# Mutating a minibinder against low molecular weight phosphotyrosine protein phosphatase

Target sequence: MATKHSVLFVCLGNICRSTMAEGVFEHLVKQRGLQDQWVIDSAGTGSWHVGYPPDERTMAVLKKKGVHGYKHSGRLITKKDFTTFEYIFGMDHENISDISELTPANSTAKVGLLGEYDPQKELIIEDPYFTYSRNKNAFNEVYEQCLRCCTAFLDSVSGS

Starting binder sequence: SREELEELAEIAKAGIERSARLAEAISEAADEIGEEEAERRLDEAERIHEGFIRMLKVLDRLLQ

The two are predicted to dock like this:
């Protein structure tokens, strides 16, 4: 069987940032005709919204930007994820800390910040769930960061 | 007990959601209460919000 690539996007609640990144990456992979080469998922470090769909504001931005049909049910990151996924990306330093705490000795995953791929050098993808109260553009900003980072990541792995 | 930990976890989860709704209410009232006062109250709501998140993470670990 051909070897597939795999990526897991991780944030706190698995309804805002990680689902935005998953939706964007799924769309990018599909646009390039690479969907059969990728396993794509997202997970959370907190139990807060296990079983819930993505935040309606995340879905609204994805739809407005032409990403259709994305669906997800919130779940916790598990120890098995560290041998299932080649790449595991956190959105901020607390995500990385939580991921590191869970990382098993037999992990084969490459763990890092998604923002390390940002050509604009915006390393941290801030949690929009609460900051929306101060910045009504917060979800659009997360989308733009995810688009830049996911594009750069896909380019780097696709051998371009 | 496990039952007590589960009850506390539900309280923390409710606290996360209620503090976010409180932040939205403060933001909607900003014109009335003033931007400086709104920011002060938003800072407080954020600290409460983050506190409940930390609490839930600890409780989840204890329940696993």

The target was low molecular weight phosphotyrosine protein phosphatase, and the 64-residue minibinder met it with two helices. The target's site combined exposed aromatic residues (W48, Y52 and Y129 in loops, F130 and Y132 in a helix) with polar and charged ones, including S47, S133, R134 and the acidic E94, D98 and E101.

All structures and effects described here were computed, and none was measured. Each mutant was made from the best design so far, called the incumbent, and compared with it.

1. L42I+A45F yielded a binder predicted to grip the target about as firmly as the starting design. Binder L42 had rested against target R134 and made a backbone hydrogen bond to it; isoleucine lost that bond but touched target F130, S133 and R134. Binder F45, despite its size, only grazed target F130, against which alanine had packed. Gains and losses may have cancelled, and the starting design remained the incumbent.

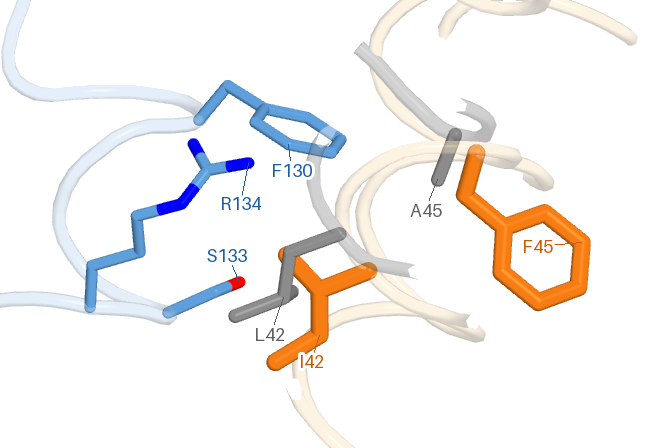
L42I+A45F near target F130, S133 and R134, with old side chains in gray, new ones in orange and target residues in blue. In every panel, a dashed line is a polar contact in that particular model; the text goes by what most predictions agree on, which may be fewer bonds.

2. Benchmarked against the incumbent, K57V+D60V ranked far lower for predicted binding. Binder K57 had formed a salt bridge with target D98, and binder D60 had hydrogen-bonded to the backbone and side chain of target S47. A valine side chain can do neither, which probably mattered, but the mutant could not be placed reliably and neither mutation was tested alone.

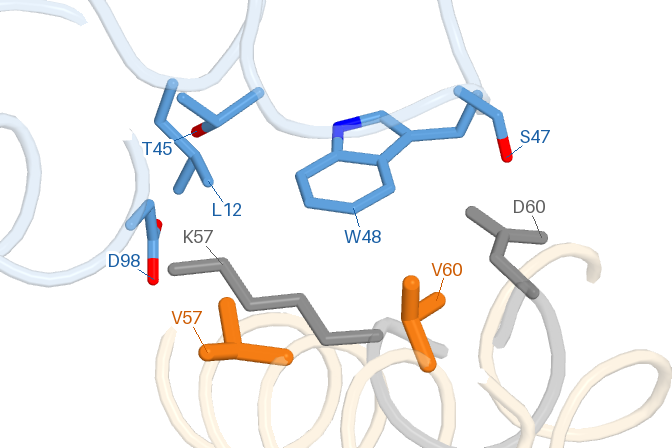
K57V+D60V with target L12, T45, S47, W48 and D98.

3. With K13L+A23N in place, the binder was expected to hold the target more loosely. Binder K13 had lain against target W48, and binder A23 against target F130. Leucine removed a charge, while asparagine added polar bulk beside an aromatic ring. Either could have been responsible, and the modelled complex was too uncertain to show new contacts.

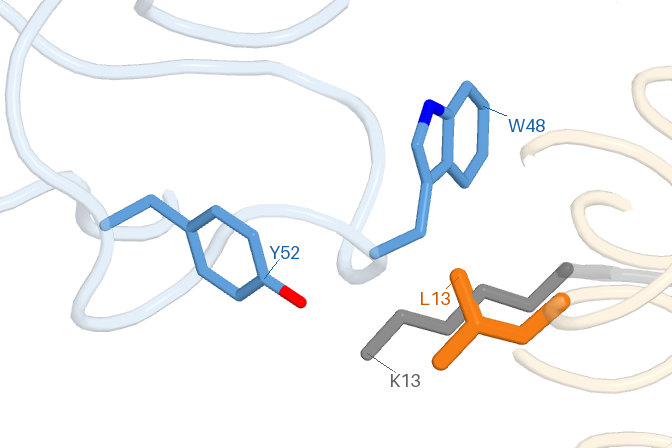
K13L beside target W48 and Y52.

4. Introducing L42E+R61L decreased the binder's predicted affinity. Binder L42 had packed against target R134, whereas binder R61 had only brushed target E101. A glutamate near an arginine might suggest a salt bridge, but no dependable binding geometry emerged to support one. Losing leucine's nonpolar surface was a possible cause, though it was not isolated.

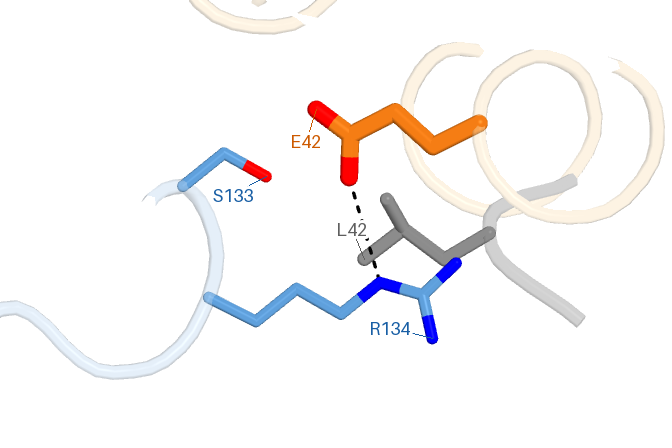
L42E beside target S133 and R134.

5. Next to the incumbent, E28D+K57R was predicted to bind better, and both mutations were carried forward. Binder position 28 had no lasting contact with the target before or after. Binder R57 kept the salt bridge that lysine had made with target D98. Arginine's broad, flat guanidinium group may have suited this acidic patch, but the unchanged contacts did not establish which mutation helped.

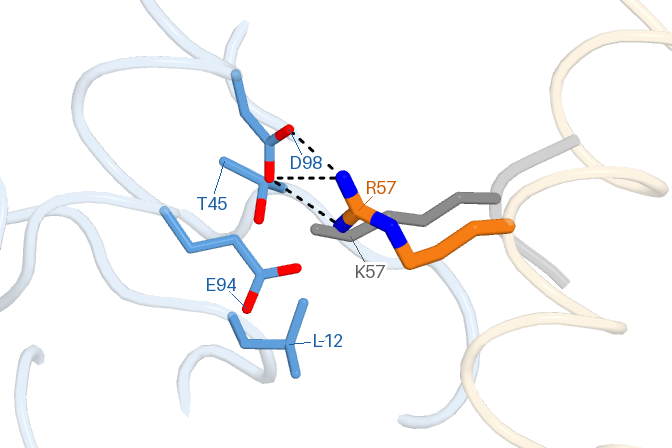
K57R with target L12, T45, E94 and D98.

6. S19P+R57E yielded a binder predicted to grip far less firmly than the incumbent, with no trustworthy placement on the target. Binder R57 had paired with target D98, so glutamate would have set like charges together. Binder S19 had scarcely reached target F130, but proline lacks a backbone amide hydrogen and could have distorted the first helix. Both explanations were plausible.

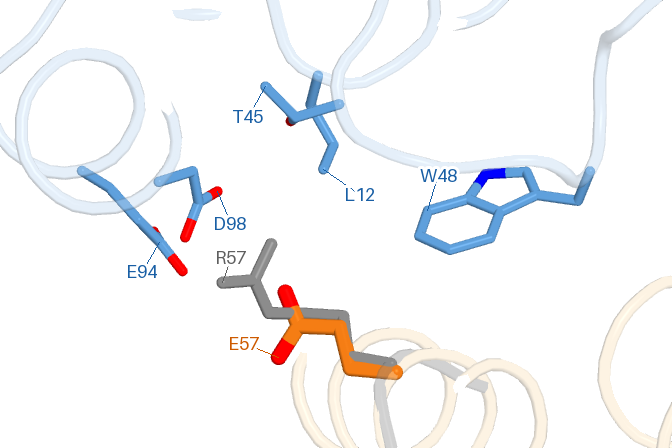
R57E with target L12, T45, W48, E94 and D98.

7. Set against the incumbent, L42K ranked far lower for computed binding. Here a single mutation accounted for the loss. Binder L42 had lain along target R134, and lysine would have brought a positive charge close to that arginine. Repulsion and lost packing were reasonable inferences, although the mutant's contacts could not be modelled with confidence.

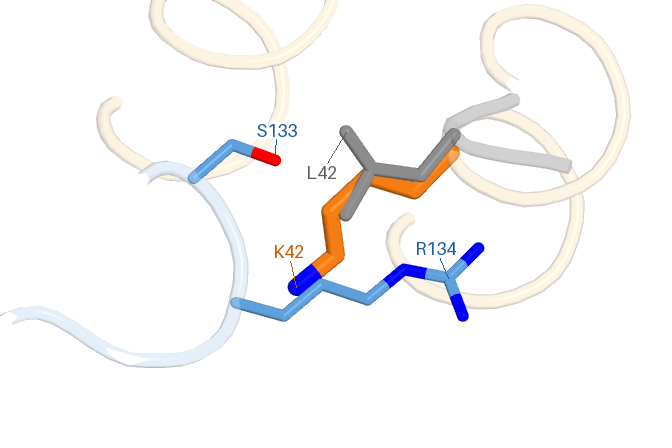
L42K beside target S133 and R134.

8. Once A23G was made, the binder was predicted to bind far more tightly, and this mutant became the incumbent. Binder A23 had packed against target F130; glycine only skimmed target F130 and S133, and binder S27 also lost its packing against S133. These thinner contacts did not explain the gain. Glycine usually destabilizes a helix, but removing the methyl group may have let this one settle better against the target.

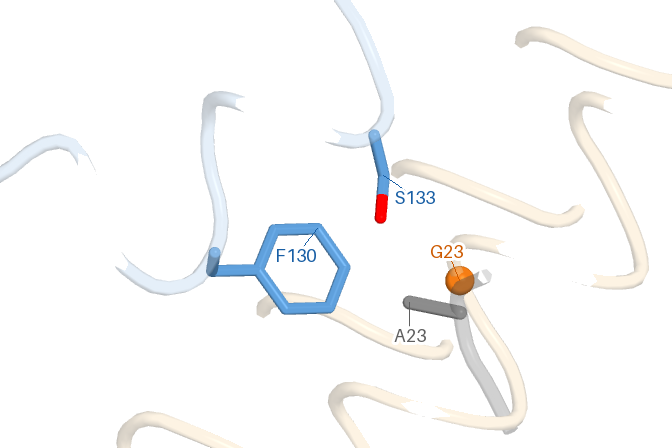
A23G beside target F130 and S133.

9. Introducing S19Y sharply decreased predicted affinity. Like serine, tyrosine made only glancing contact with target F130. Elsewhere, binder K13 lost its hydrogen bonds to target Y52 and the W48 backbone, along with its packing against Y52. New packing of binder K13 on target S47 and binder L42 on target F130 apparently did not compensate. The bulky ring may have shifted how the binder sat.

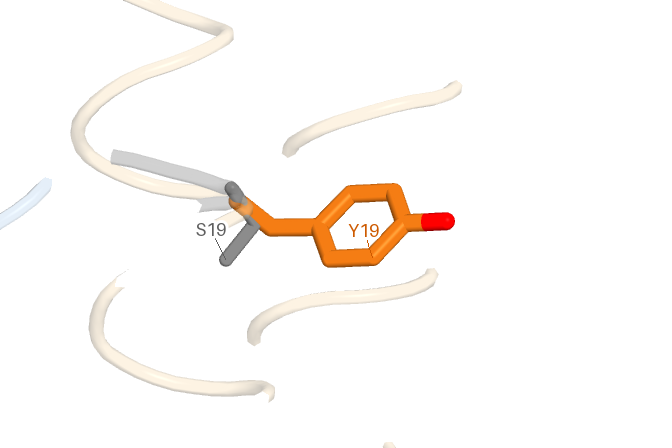
S19Y on the binder, with no target residue close enough to be drawn.

10. Compared with the incumbent, L42I+E44A was predicted to bind worse. Binder I42 touched target F130 and R134 but again lacked leucine's backbone hydrogen bond to R134. Binder position 44 had no stable target contact in either form. Because mutant 1 had lost the same bond without a net penalty, that loss was at best a partial explanation.

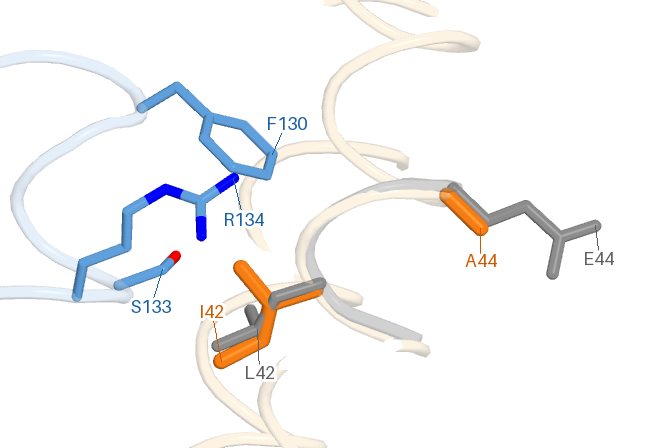
L42I+E44A with target F130, S133 and R134.

11. I16M+H49Y yielded a binder expected to grip more firmly, and both mutations passed into the new incumbent. Binder M16 lay against target W48 and Y129, as isoleucine had, and binder Y49 kept histidine's packing against target Y129 and F130. Flexible methionine or the larger aromatic ring may have fitted the same partners more closely, but their contributions were not separated.

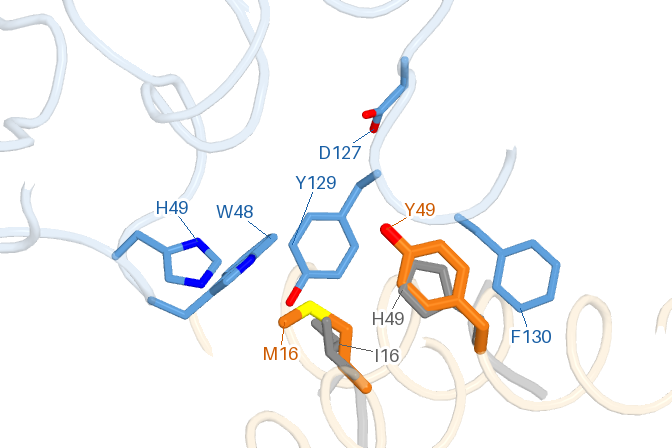
I16M+H49Y with the target's W48, H49, D127, Y129 and F130.

12. Benchmarked against the incumbent, K13L+L42F ranked lower for predicted binding. Binder L13 still touched target W48 but could not make lysine's hydrogen bonds to its backbone and to target Y52. Binder F42 leaned on target S133 and R134 without the backbone bond to R134. Binder M16 also lost contact with target W48, and binder E24 traded its backbone hydrogen bond to target S133 for packing. The missing polar contacts probably contributed.

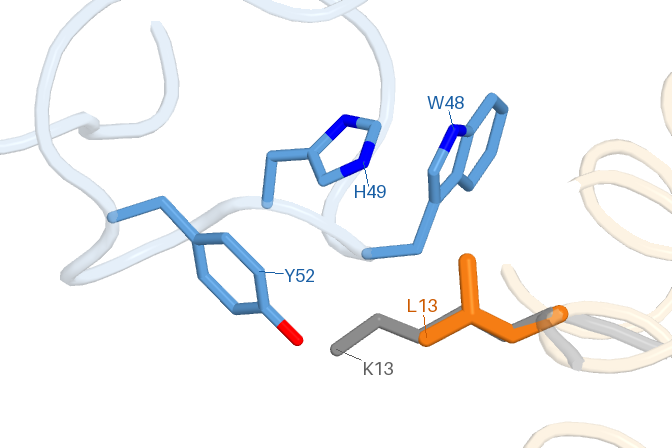
K13L beside target W48, H49 and Y52.

13. With G23I+Y49I in place, the modelled binder bound far more loosely. Binder I23 only grazed target S133, and binder I49 kept target F130 but lost Y129. Binder M16 lost Y129 too, and binder E24 let go of target Y132 and S133. Binder S27, E46 and I53 gained contacts with target K136, S133 and F130, respectively. This rearrangement suggested crowding at position 23, consistent with A23G, although removing the ring at 49 could also have mattered.

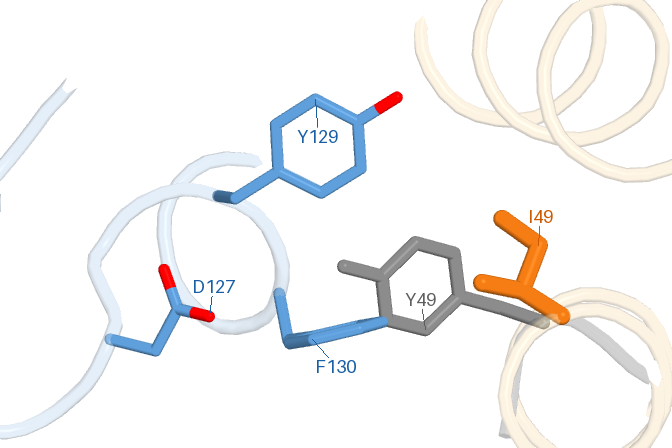
Y49I beside target D127, Y129 and F130.

14. Introducing E46K decreased the binder's computed affinity. Binder K46 still rested on target F130, but glutamate's salt bridge to target R134 disappeared, as did the backbone hydrogen bond from binder L42 to that arginine. Since the packing survived, the negative charge was probably what counted, perhaps by holding R134 in position.

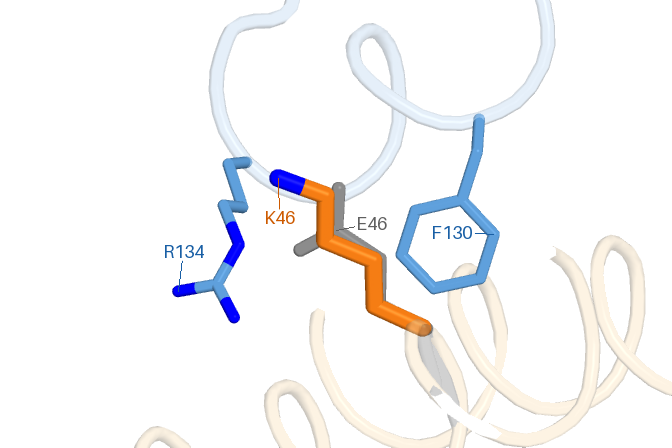
E46K beside target F130 and R134.

15. Next to the incumbent, L42F+R57K was predicted to bind worse. Binder K57 retained the salt bridges to target E94 and D98 but lost arginine's packing against target W48 and E94. Binder F42 again touched target S133 and R134 without the backbone bond. Binder E24 lost its salt bridge to the target's own R57 and exchanged its hydrogen bond to target S133 for packing. The resemblance to mutant 12 implicated L42F without isolating it.

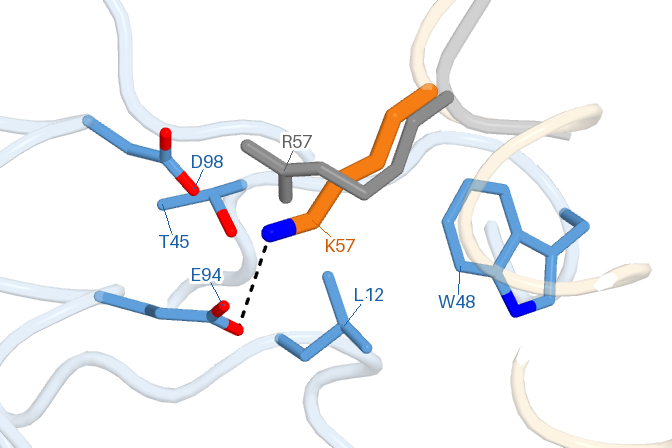
R57K with target L12, T45, W48, E94 and D98.

16. Y49F+R57K yielded a binder predicted to grip about as firmly as the incumbent, which was retained. Binder F49 preserved the packing against target Y129 and F130, suggesting that tyrosine's hydroxyl was dispensable. Binder K57 lost the bridge to target D98, kept the one to E94, and lay against target L12 and W48. Both conservative mutations seemed tolerated, unless their effects offset each other.

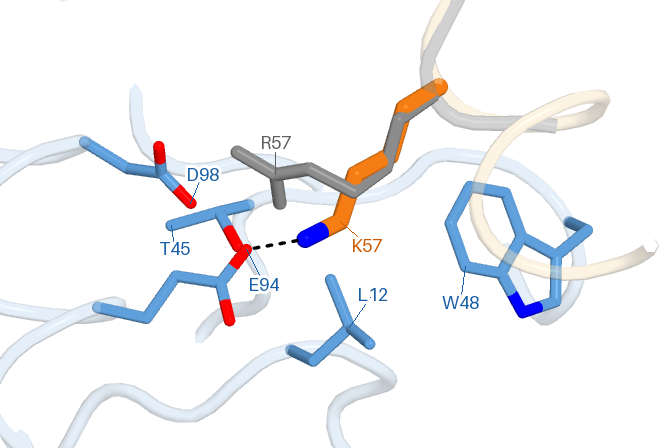
R57K among target L12, T45, W48, E94 and D98.

The best design overall was mutant 11, which carried I16M+A23G+E28D+H49Y+K57R. It was predicted to bind far better than the starting design, and its interface was modelled with confidence.

Final binder sequence: SREELEELAEIAKAGMERSARLGEAISDAADEIGEEEAERRLDEAERIYEGFIRMLRVLDRLLQ

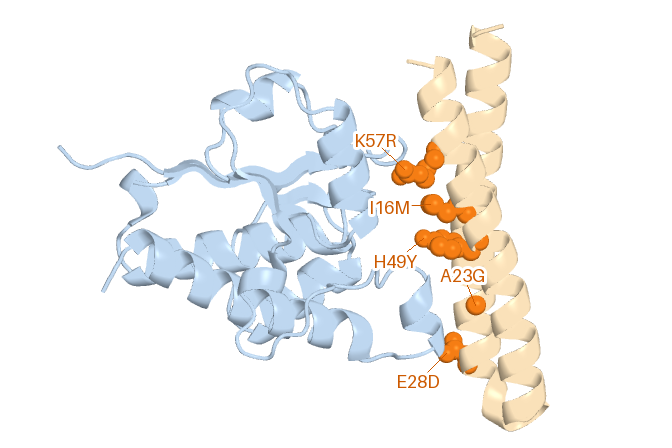
The whole final complex, with the target in pale blue, the binder in pale orange and side chains that differ from the start as orange spheres.

Overall, the predictions favored a binder that covered the target's aromatic residues with nonpolar surface. Binder M16, I53 and L56 met target W48, binder A20 and A45 met target Y129 and F130 respectively, and tyrosine or phenylalanine at binder position 49 spanned those last two rings. They also favored small residues along the first helix near target F130: glycine at binder position 23 gave the only large gain from a single mutation, and serine at 19 was much preferred to tyrosine.

Around that core, the predictions favored complementary polar groups. These were a basic residue at binder position 57 facing target E94 and D98, glutamate at 46 facing target R134, and lysine at 13 reaching target Y52 and the W48 backbone. Binder D60 bonded to target S47, binder D43 to target R134, and binder E24 to target R57 and S133, though their individual worth was untested. Leucine remained the preferred residue at binder position 42. The predictions argued against positive charge at binder positions 42 and 46 and a large ring at 19. Less directly, because the mutations came in pairs, they also argued against bulk at 23, proline at 19, losing the ring at 49, an acid at 42 or 57, and nonpolar replacements at 13, 57 and 60.